Researcher: The target is the SUF system NifU family Fe-S cluster assembly protein from Candidatus Naiadarchaeales.

Target sequence: MYTEVILDYYRHPPNKGKIENADAKFKDWNPLCGDEIEVYLKFNSKNIKEVKFEGAGCAISQAAVSMLAEYIQGKPITEIEKMTNDEVLGLLGIQVTPVRTKCALLGFNAIKKAIHWWEKGINPDLVTRPDTKLRIED

Starting binder: DLLERIERLMFRFFRRVKNSPLRKRLRKLYRRFILFQRKHRDDPEAQEEFAREAYRELREIEKEIDRQ

The two are predicted to dock like this:
């Protein structure tokens, strides 16, 4: 069941788009339904300066990443690193079914993976998810 | 439930909002609501005060919706 807030963010996503020369990015997908999200992050010192995303998928996955992007923009990087799945789901303001939980967390996991590889010093253009496992480029 | 009634009213307003500034204003109130619920779920006095503030903001938003 979709709330009016989920539908509003799905129809009017404030952070949809790409960031040219992003500091971090990661493309992820949900193998069960084929939802795709690519996230783009720009940092300012220890803070998240800008978050944008591209993607295709269900209203829950798109709205969730949009709401999360709006929430974390301007916040310390460590805040998103410390957030739990339950805290992210709480930002949606509704209970999602267990089946929908993966949809709701796709963007969150993509953002954390983008930050992870950036902290490792990996060129963001080389980070991608294979069909079965995340790979580091040779 | 006082917070539940506020939530339902916000959902009705989300269906009616059509311009970006007003949408942002409503989303800001919704975010305050969600964060408030997580911190104050067992505090009826704080909930009543939040509700008064929320209703005041929603009345202003409704005036702007009517002007769209």
């Amino acid at each position: 069941m979709y709330t009016e807030v989920i539908l509003d963010y799905y129809r009017h996503p404030p952070n949809k788009g790409k960031i040219e020369n992003a500091d971090a990015k990661f493309k992820d997908w949900n193998p069960l339904c084929g939802d795709e999200i690519e996230v783009y992050l720009k940092f300012n010192s220890k803070n998240i300066k800008e978050v944008k995303f591209e993607g295709a998928g269900c209203a829950i996955s798109q709205a969730a990443v949009s709401m999360l992007a709006e929430y974390i923009q301007g916040k310390p990087i460590t805040e998103i690193e410390k957030m739990t799945n339950d805290e992210v789901l709480g930002l949606l303001g509704i209970q999602v079914t267990p089946v929908r939980t993966k949809c709701a967390l796709l963007g969150f996991n993509a953002i954390k993976k983008a930050i992870h590889w950036w902290e490792k010093g990996i060129n963001p253009d080389l980070v991608t998810r294979p069909d079965t496992k995340l790979r580091i480029e040779d | 439930d006082l917070l539940e009634r506020i939530e339902r009213l916000m959902f009705r307003f989300f269906r009616r909002v059509k311009n970006s500034p007003l949408r942002k204003r409503l989303r800001k109130l919704y975010r305050r609501f969600i964060l408030f619920q997580r911190k104050h779920r067992d505090d009826p006095e704080a909930q009543e005060e939040f509700a008064r503030e929320a209703y005041r903001e929603l009345r202003e938003i409704e005036k702007e919706i009517d002007r769209q």

All structures and outcomes here are computed predictions, not measurements.

The first trial is P21G, in the binder's second helix, where Pro21 has no steady target contact. Which is predicted to bind more tightly, the variant or the starting design, our reference?

Modeller: Neither; they look equivalent. Gly21 makes no lasting contact either, and the reference stays.

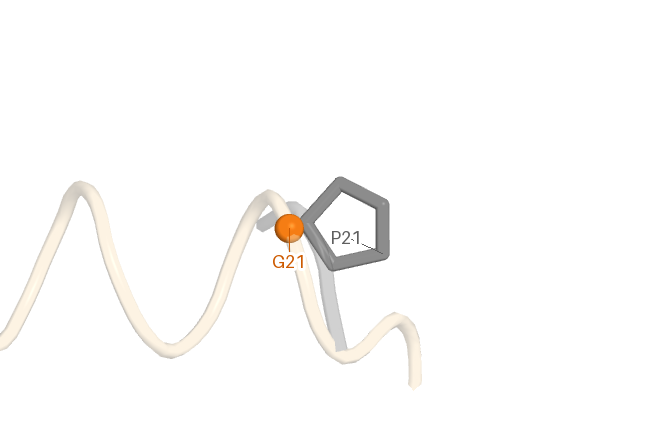
P21G, with no target residue close enough to draw; close-ups show old side chains in gray, new ones in orange and target residues in blue. In every panel, a dashed line is a polar contact in that particular model; the text counts only contacts that most of the models share.

Researcher: Phe11, in the first helix, rests against target Thr3, Glu4 and Val5, while Phe33 has no steady contact. How would F11D with F33Y change the interaction?

Modeller: They are predicted to strengthen it, giving a new reference. Asp11 hydrogen-bonds to target Glu4's backbone, and binder Phe14 gains contact with Glu4. A carboxylate may suit the exposed backbone amides where that target helix begins. Tyr33 makes no steady contact, but neither edit is tested alone.

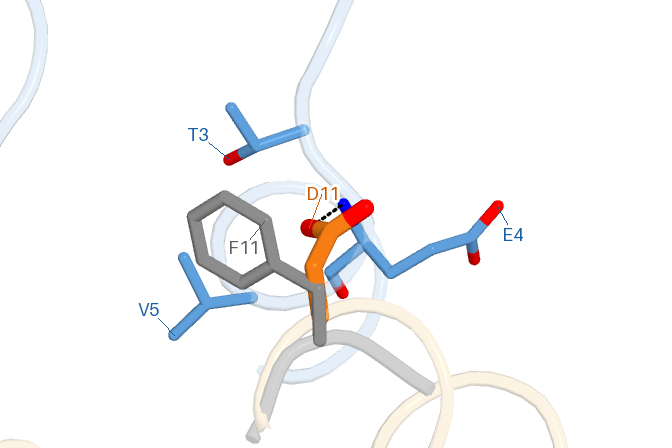
F11D beside target Thr3, Glu4 and Val5.

Researcher: Binder Arg27 forms a salt bridge with target Asp8, hydrogen-bonds to the Asp8 and His12 backbones, and touches Tyr9. How does R27V look?

Modeller: Very poor; predicted binding deteriorates sharply, and no reliable pose emerges. Valine lacks the reach, charge and hydrogen-bond donors that probably make arginine an anchor here.

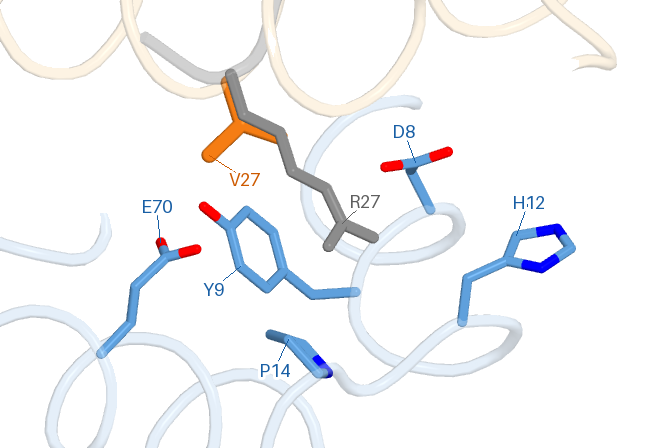
R27V overlaid on the reference pose, near target Asp8, Tyr9 and His12.

Researcher: Binder Phe14 lies against target Glu4, Val5 and Asp8. Binder Tyr30 touches Val5 and hydrogen-bonds to target Leu92's backbone. Assess whether F14R with Y30G damages binding.

Modeller: It does; predicted binding suffers badly, leaving the pose uncertain. Both rings beside target Val5 disappear, and glycine may loosen the helix, so either edit could be responsible.

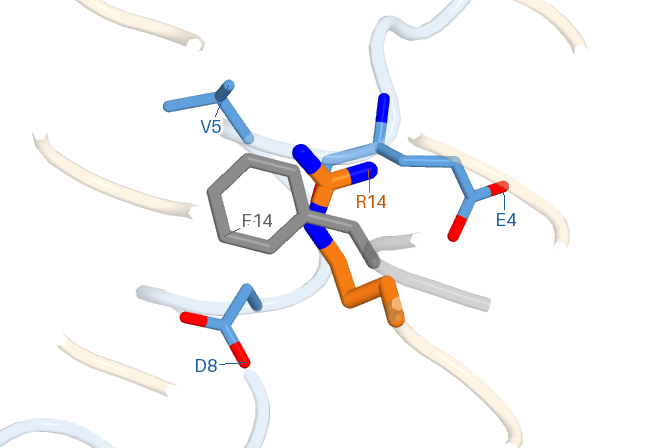
F14R beside target Glu4, Val5 and Asp8.

Researcher: Binder Arg23 pairs with target Asp8 and touches His12, while binder Ile34 meets target Leu91 and Gly93. Do R23A and I34A cost us anything?

Modeller: Yes, much of the predicted binding is lost, with no dependable pose. Removing a salt bridge and nonpolar bulk together could explain it.

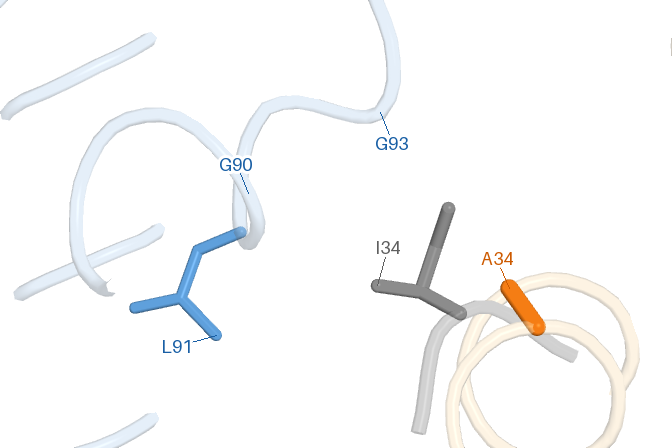
I34A overlaid on the reference pose, near target Gly90, Leu91 and Gly93.

Researcher: Next come E7S, R23Y and L35F. Binder Glu7 has no steady contact, Arg23 engages target Asp8 and His12, and Leu35 touches target Tyr71. Which binds more tightly, variant or reference?

Modeller: The reference is predicted to, by far; the variant cannot be placed confidently. Losing Arg23's charge is again a suspect, though the other edits may contribute.

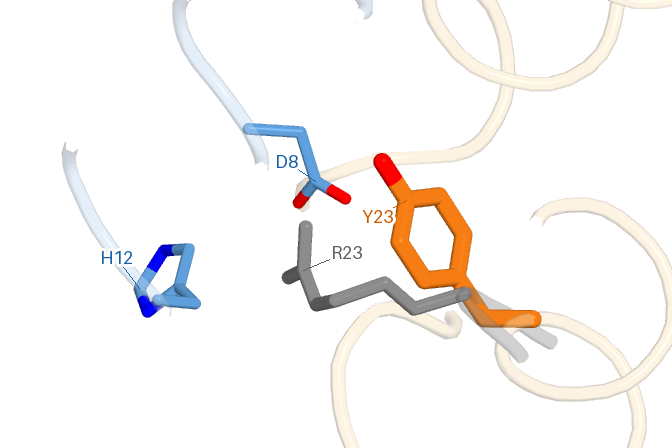
R23Y beside target Asp8 and His12.

Researcher: How would F14L alone change the interaction, given Phe14's packing against target Glu4, Val5 and Asp8?

Modeller: It would greatly weaken predicted binding, leaving no trustworthy pose. Leucine is also nonpolar, so the ring's size and flat shape probably matter.

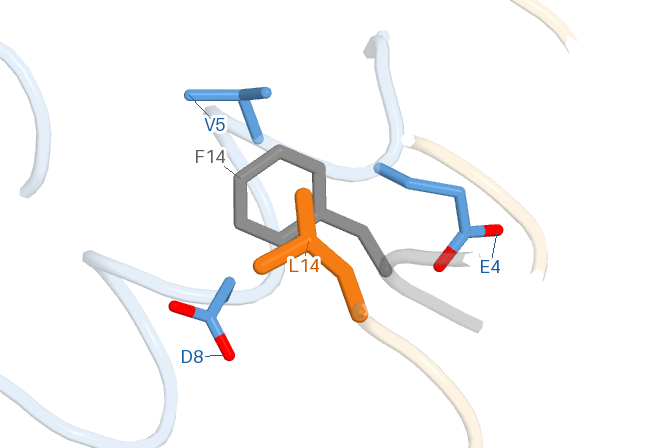
F14L beside target Glu4, Val5 and Asp8.

Researcher: Arg38, in the binder's second helix, only grazes target Glu87, Gly90 and Leu91. How does R38Y look?

Modeller: Very promising: predicted binding improves greatly, and this becomes the reference. Tyr38 settles against those same residues, and binder Glu7 gains contact with target Met1 and Tyr2. Because glycine has no side chain, Gly90 probably leaves a flat patch that suits a ring better than flexible arginine.

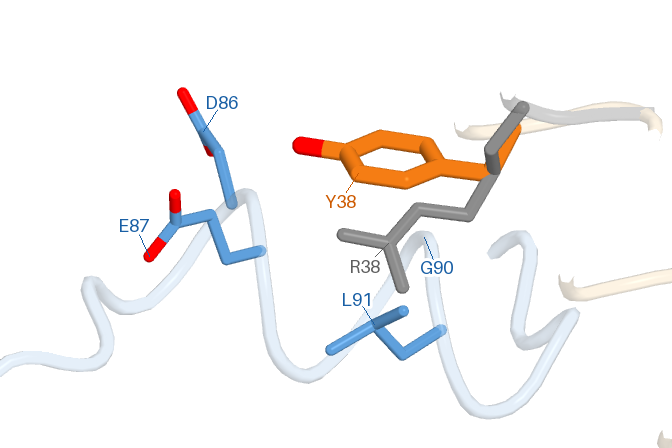
R38Y beside target Glu87, Gly90 and Leu91.

Researcher: Binder Tyr30 now touches target Tyr2 and Val5, and still hydrogen-bonds to Leu92's backbone. Assess whether Y30M damages binding.

Modeller: It does, severely, in the prediction, and the pose becomes unreliable. Methionine offers neither ring nor hydroxyl, which together seem to link separate stretches of the target.

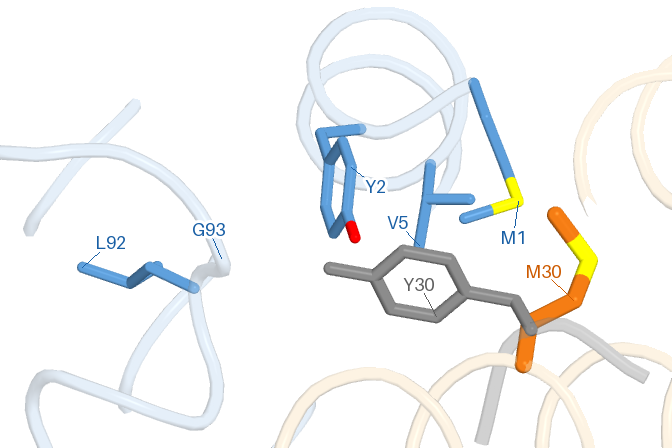
Y30M near target Tyr2, Val5 and Leu92.

Researcher: Binder Ile34 now sits against target Tyr2 and Gly93. Does I34Q cost us anything?

Modeller: Yes, predicted binding drops. Gln34 touches target Leu91 and Gly93 but leaves Tyr2. Binder Tyr30 and Arg31 gain contacts, while Tyr38 loses Leu91. A polar amide probably fits this largely nonpolar patch less well.

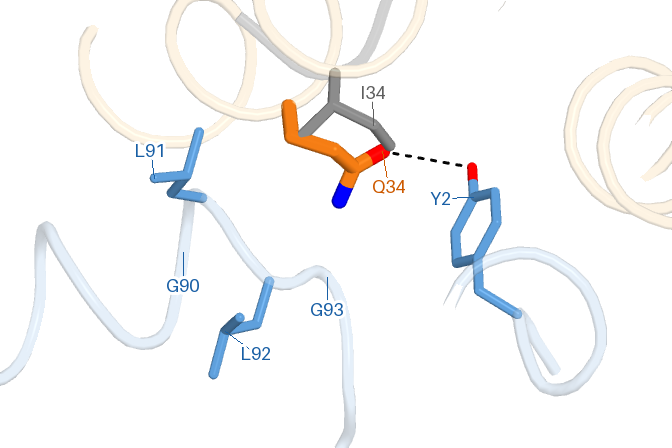
I34Q near target Tyr2, Leu91 and Gly93.

Researcher: Take R27V with Y33A. Arg27 engages target Asp8, Tyr9 and His12, and Tyr33 just brushes target Tyr2. Which binds more tightly, variant or reference?

Modeller: The reference, by a wide predicted margin; the variant has no convincing pose. R27V did this alone earlier, so we learn little about Tyr33.

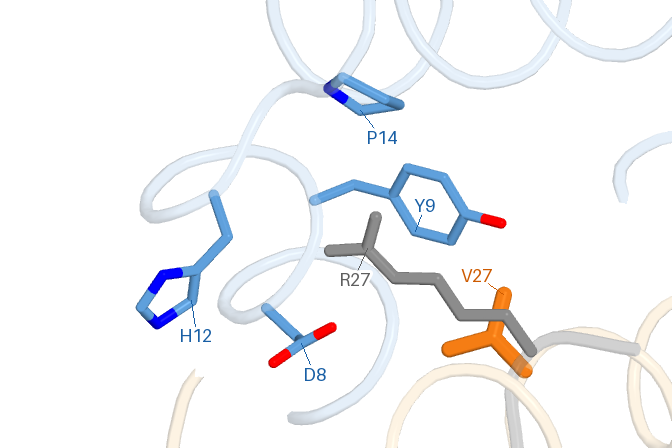
R27V overlaid on the reference pose, near target Asp8, Tyr9 and His12.

Researcher: Binder Phe14 covers target Glu4, Val5 and Asp8, and binder Arg15 forms a salt bridge with Glu4. How would F14I with R15A change the interaction?

Modeller: Predicted binding would weaken greatly. Ile14 keeps the same neighbours and Ala15 still touches Glu4, but the salt bridge goes. Binder Asp11 and Tyr30 gain contacts, while Glu7 loses target Met1 and Tyr2. As F14L suggests, an aliphatic side chain may replace the ring poorly, though R15A could contribute.

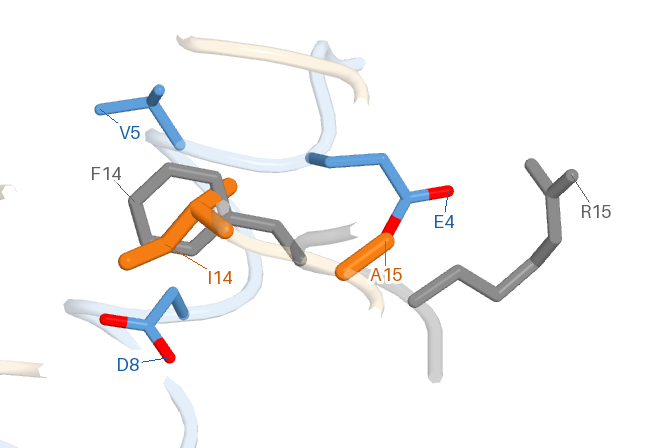
F14I and R15A beside target Glu4, Val5 and Asp8.

Researcher: How do F14M, R27V and K63A look together? Phe14 and Arg27 both meet the target around Asp8, while Lys63, in the binder's third helix, has no steady contact.

Modeller: Very poor; predicted binding falls steeply, without a credible pose. R27V could account for that, obscuring the other edits' effects.

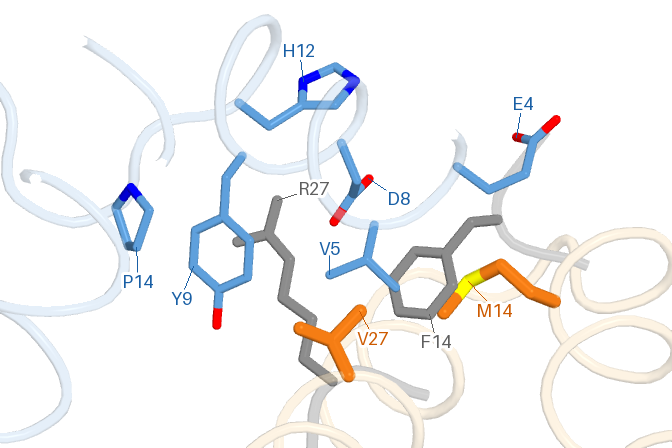
R27V and F14M near target Val5, Asp8 and His12.

Researcher: Binder Met10 touches target Tyr2. Binder Asp11 touches Tyr2 and Glu4 and hydrogen-bonds to the Thr3 and Glu4 backbones. Assess whether M10W with D11H damages binding.

Modeller: It does; predicted binding suffers. Trp10 has no steady contact, and His11 touches Glu4 without those hydrogen bonds. Binder Glu7 loses target Met1 and Arg15 loses its salt bridge, though Ile34 gains target Leu91. The larger side chains may fit the target's N-terminus poorly.

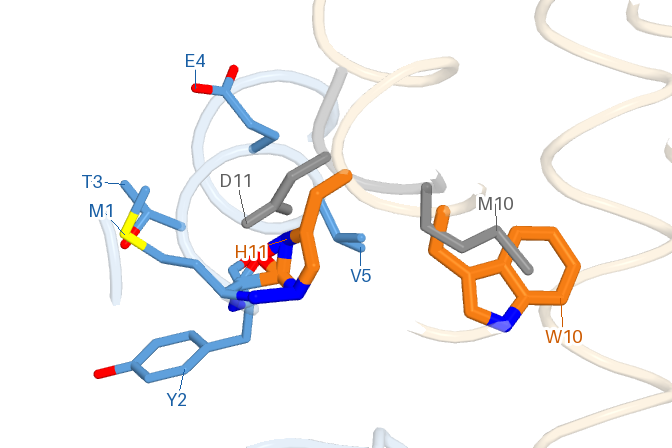
D11H and M10W near target Tyr2, Thr3 and Glu4.

Researcher: Asp11 bonds to the target's backbone at Thr3 and Glu4, and Arg27 at Asp8 and His12, besides its salt bridge. Do D11M and R27K cost us anything?

Modeller: Yes, the predicted loss is large and the pose uncertain. Methionine is a poor hydrogen-bond acceptor, and lysine keeps the charge without arginine's spread of donors. Either might explain it.

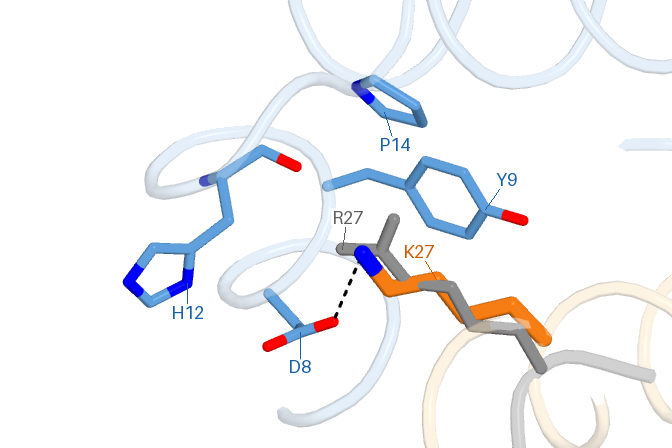
R27K near target Asp8, Tyr9 and His12.

Researcher: Now D11Q with I34P, where Asp11 binds the target's N-terminal backbone and Ile34 touches target Tyr2 and Gly93. Which binds more tightly, variant or reference?

Modeller: The reference is predicted to, by far. Gln11 still hydrogen-bonds to the target's backbone, at Met1 and Glu4. Pro34 keeps only Gly93, and binder Tyr38 loses target Leu91. Proline probably distorts the helix, though D11Q may share the blame.

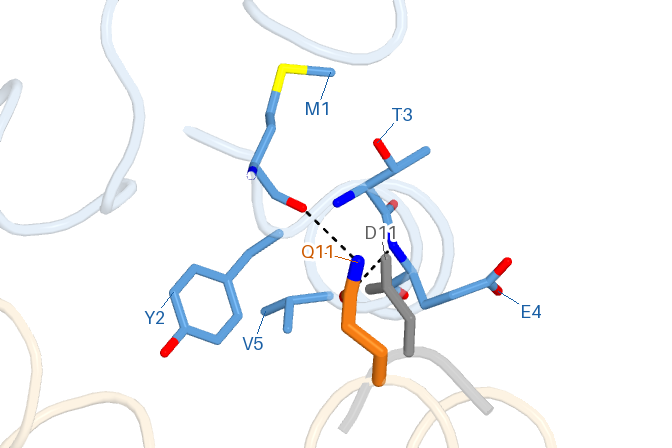
D11Q near target Met1, Tyr2 and Glu4.

Researcher: How would I34A alone change the interaction, given Ile34's contact with target Tyr2 and Gly93?

Modeller: It would weaken predicted binding. Ala34 only skims target Gly90, Leu91 and Gly93, so bulk seems useful. The drop is milder than with R23A included, which implicates Arg23, although the reference has since changed.

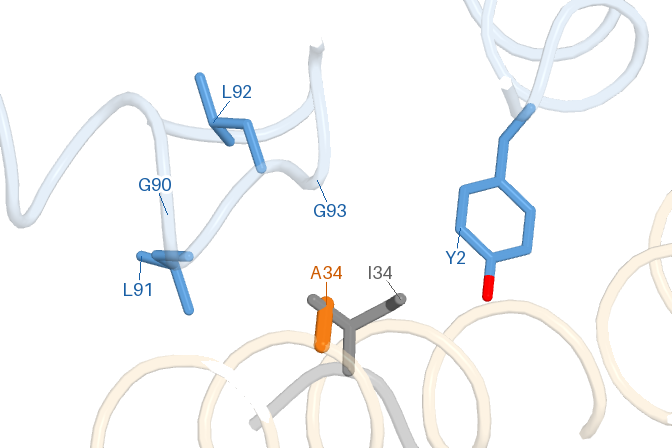
I34A near target Tyr2, Leu91 and Gly93.

Researcher: Binder Phe13 and Pro21 have no steady contact, and Leu35 touches target Leu91. How do F13L, P21G and L35V look?

Modeller: Promising: predicted binding improves, and all three carry forward. Val35 meets target Tyr71 as well as Leu91, perhaps fitting more snugly, while Leu13 and Gly21 make no steady contact. P21G was neutral earlier, but the gain cannot be assigned to one edit.

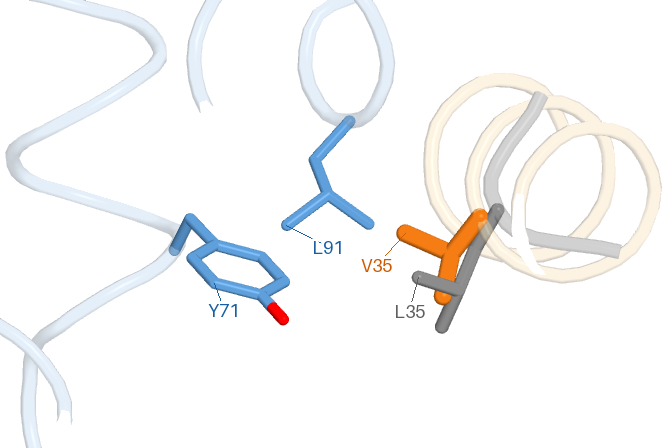
L35V beside target Tyr71 and Leu91.

Researcher: Which design is best overall, and what does this target want?

Modeller: That last variant, carrying F11D, F13L, P21G, F33Y, L35V and R38Y. It has a confidently modelled interface and is predicted to bind far better than the start.

Final binder: DLLERIERLMDRLFRRVKNSGLRKRLRKLYRRYIVFQYKHRDDPEAQEEFAREAYRELREIEKEIDRQ

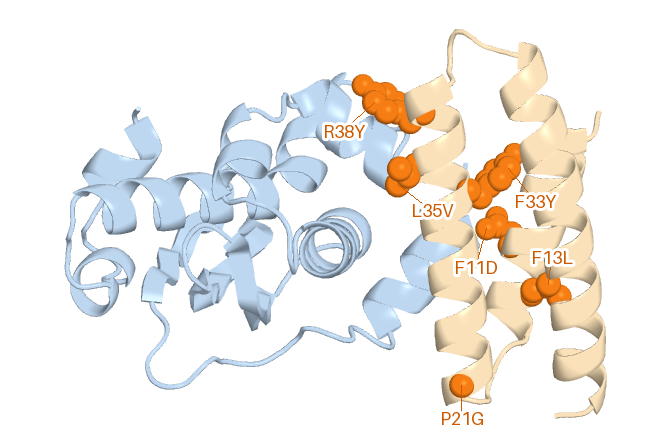
The final complex, with the target pale blue, the binder pale orange and side chains changed from the start as orange spheres.

Modeller: The predictions favor binder Arg27 against target Asp8 and the nearby backbone, with Phe14 and Tyr30 around target Val5 and Tyr30 also bonding to Leu92's backbone. They favor nonpolar Ile34 beside target Tyr2 and Gly93, and Tyr38's ring over target Glu87, Gly90 and Leu91.

On less direct evidence, from combined edits, they favor a small acceptor like Asp11 at the target's N-terminal backbone, Arg15 beside target Glu4, Arg23 beside Asp8, and compact Val35 against target Tyr71 and Leu91. They argue against removing Arg27, trading the rings at binder positions 14 and 30 for aliphatic side chains, or making position 34 small, polar or, probably, proline.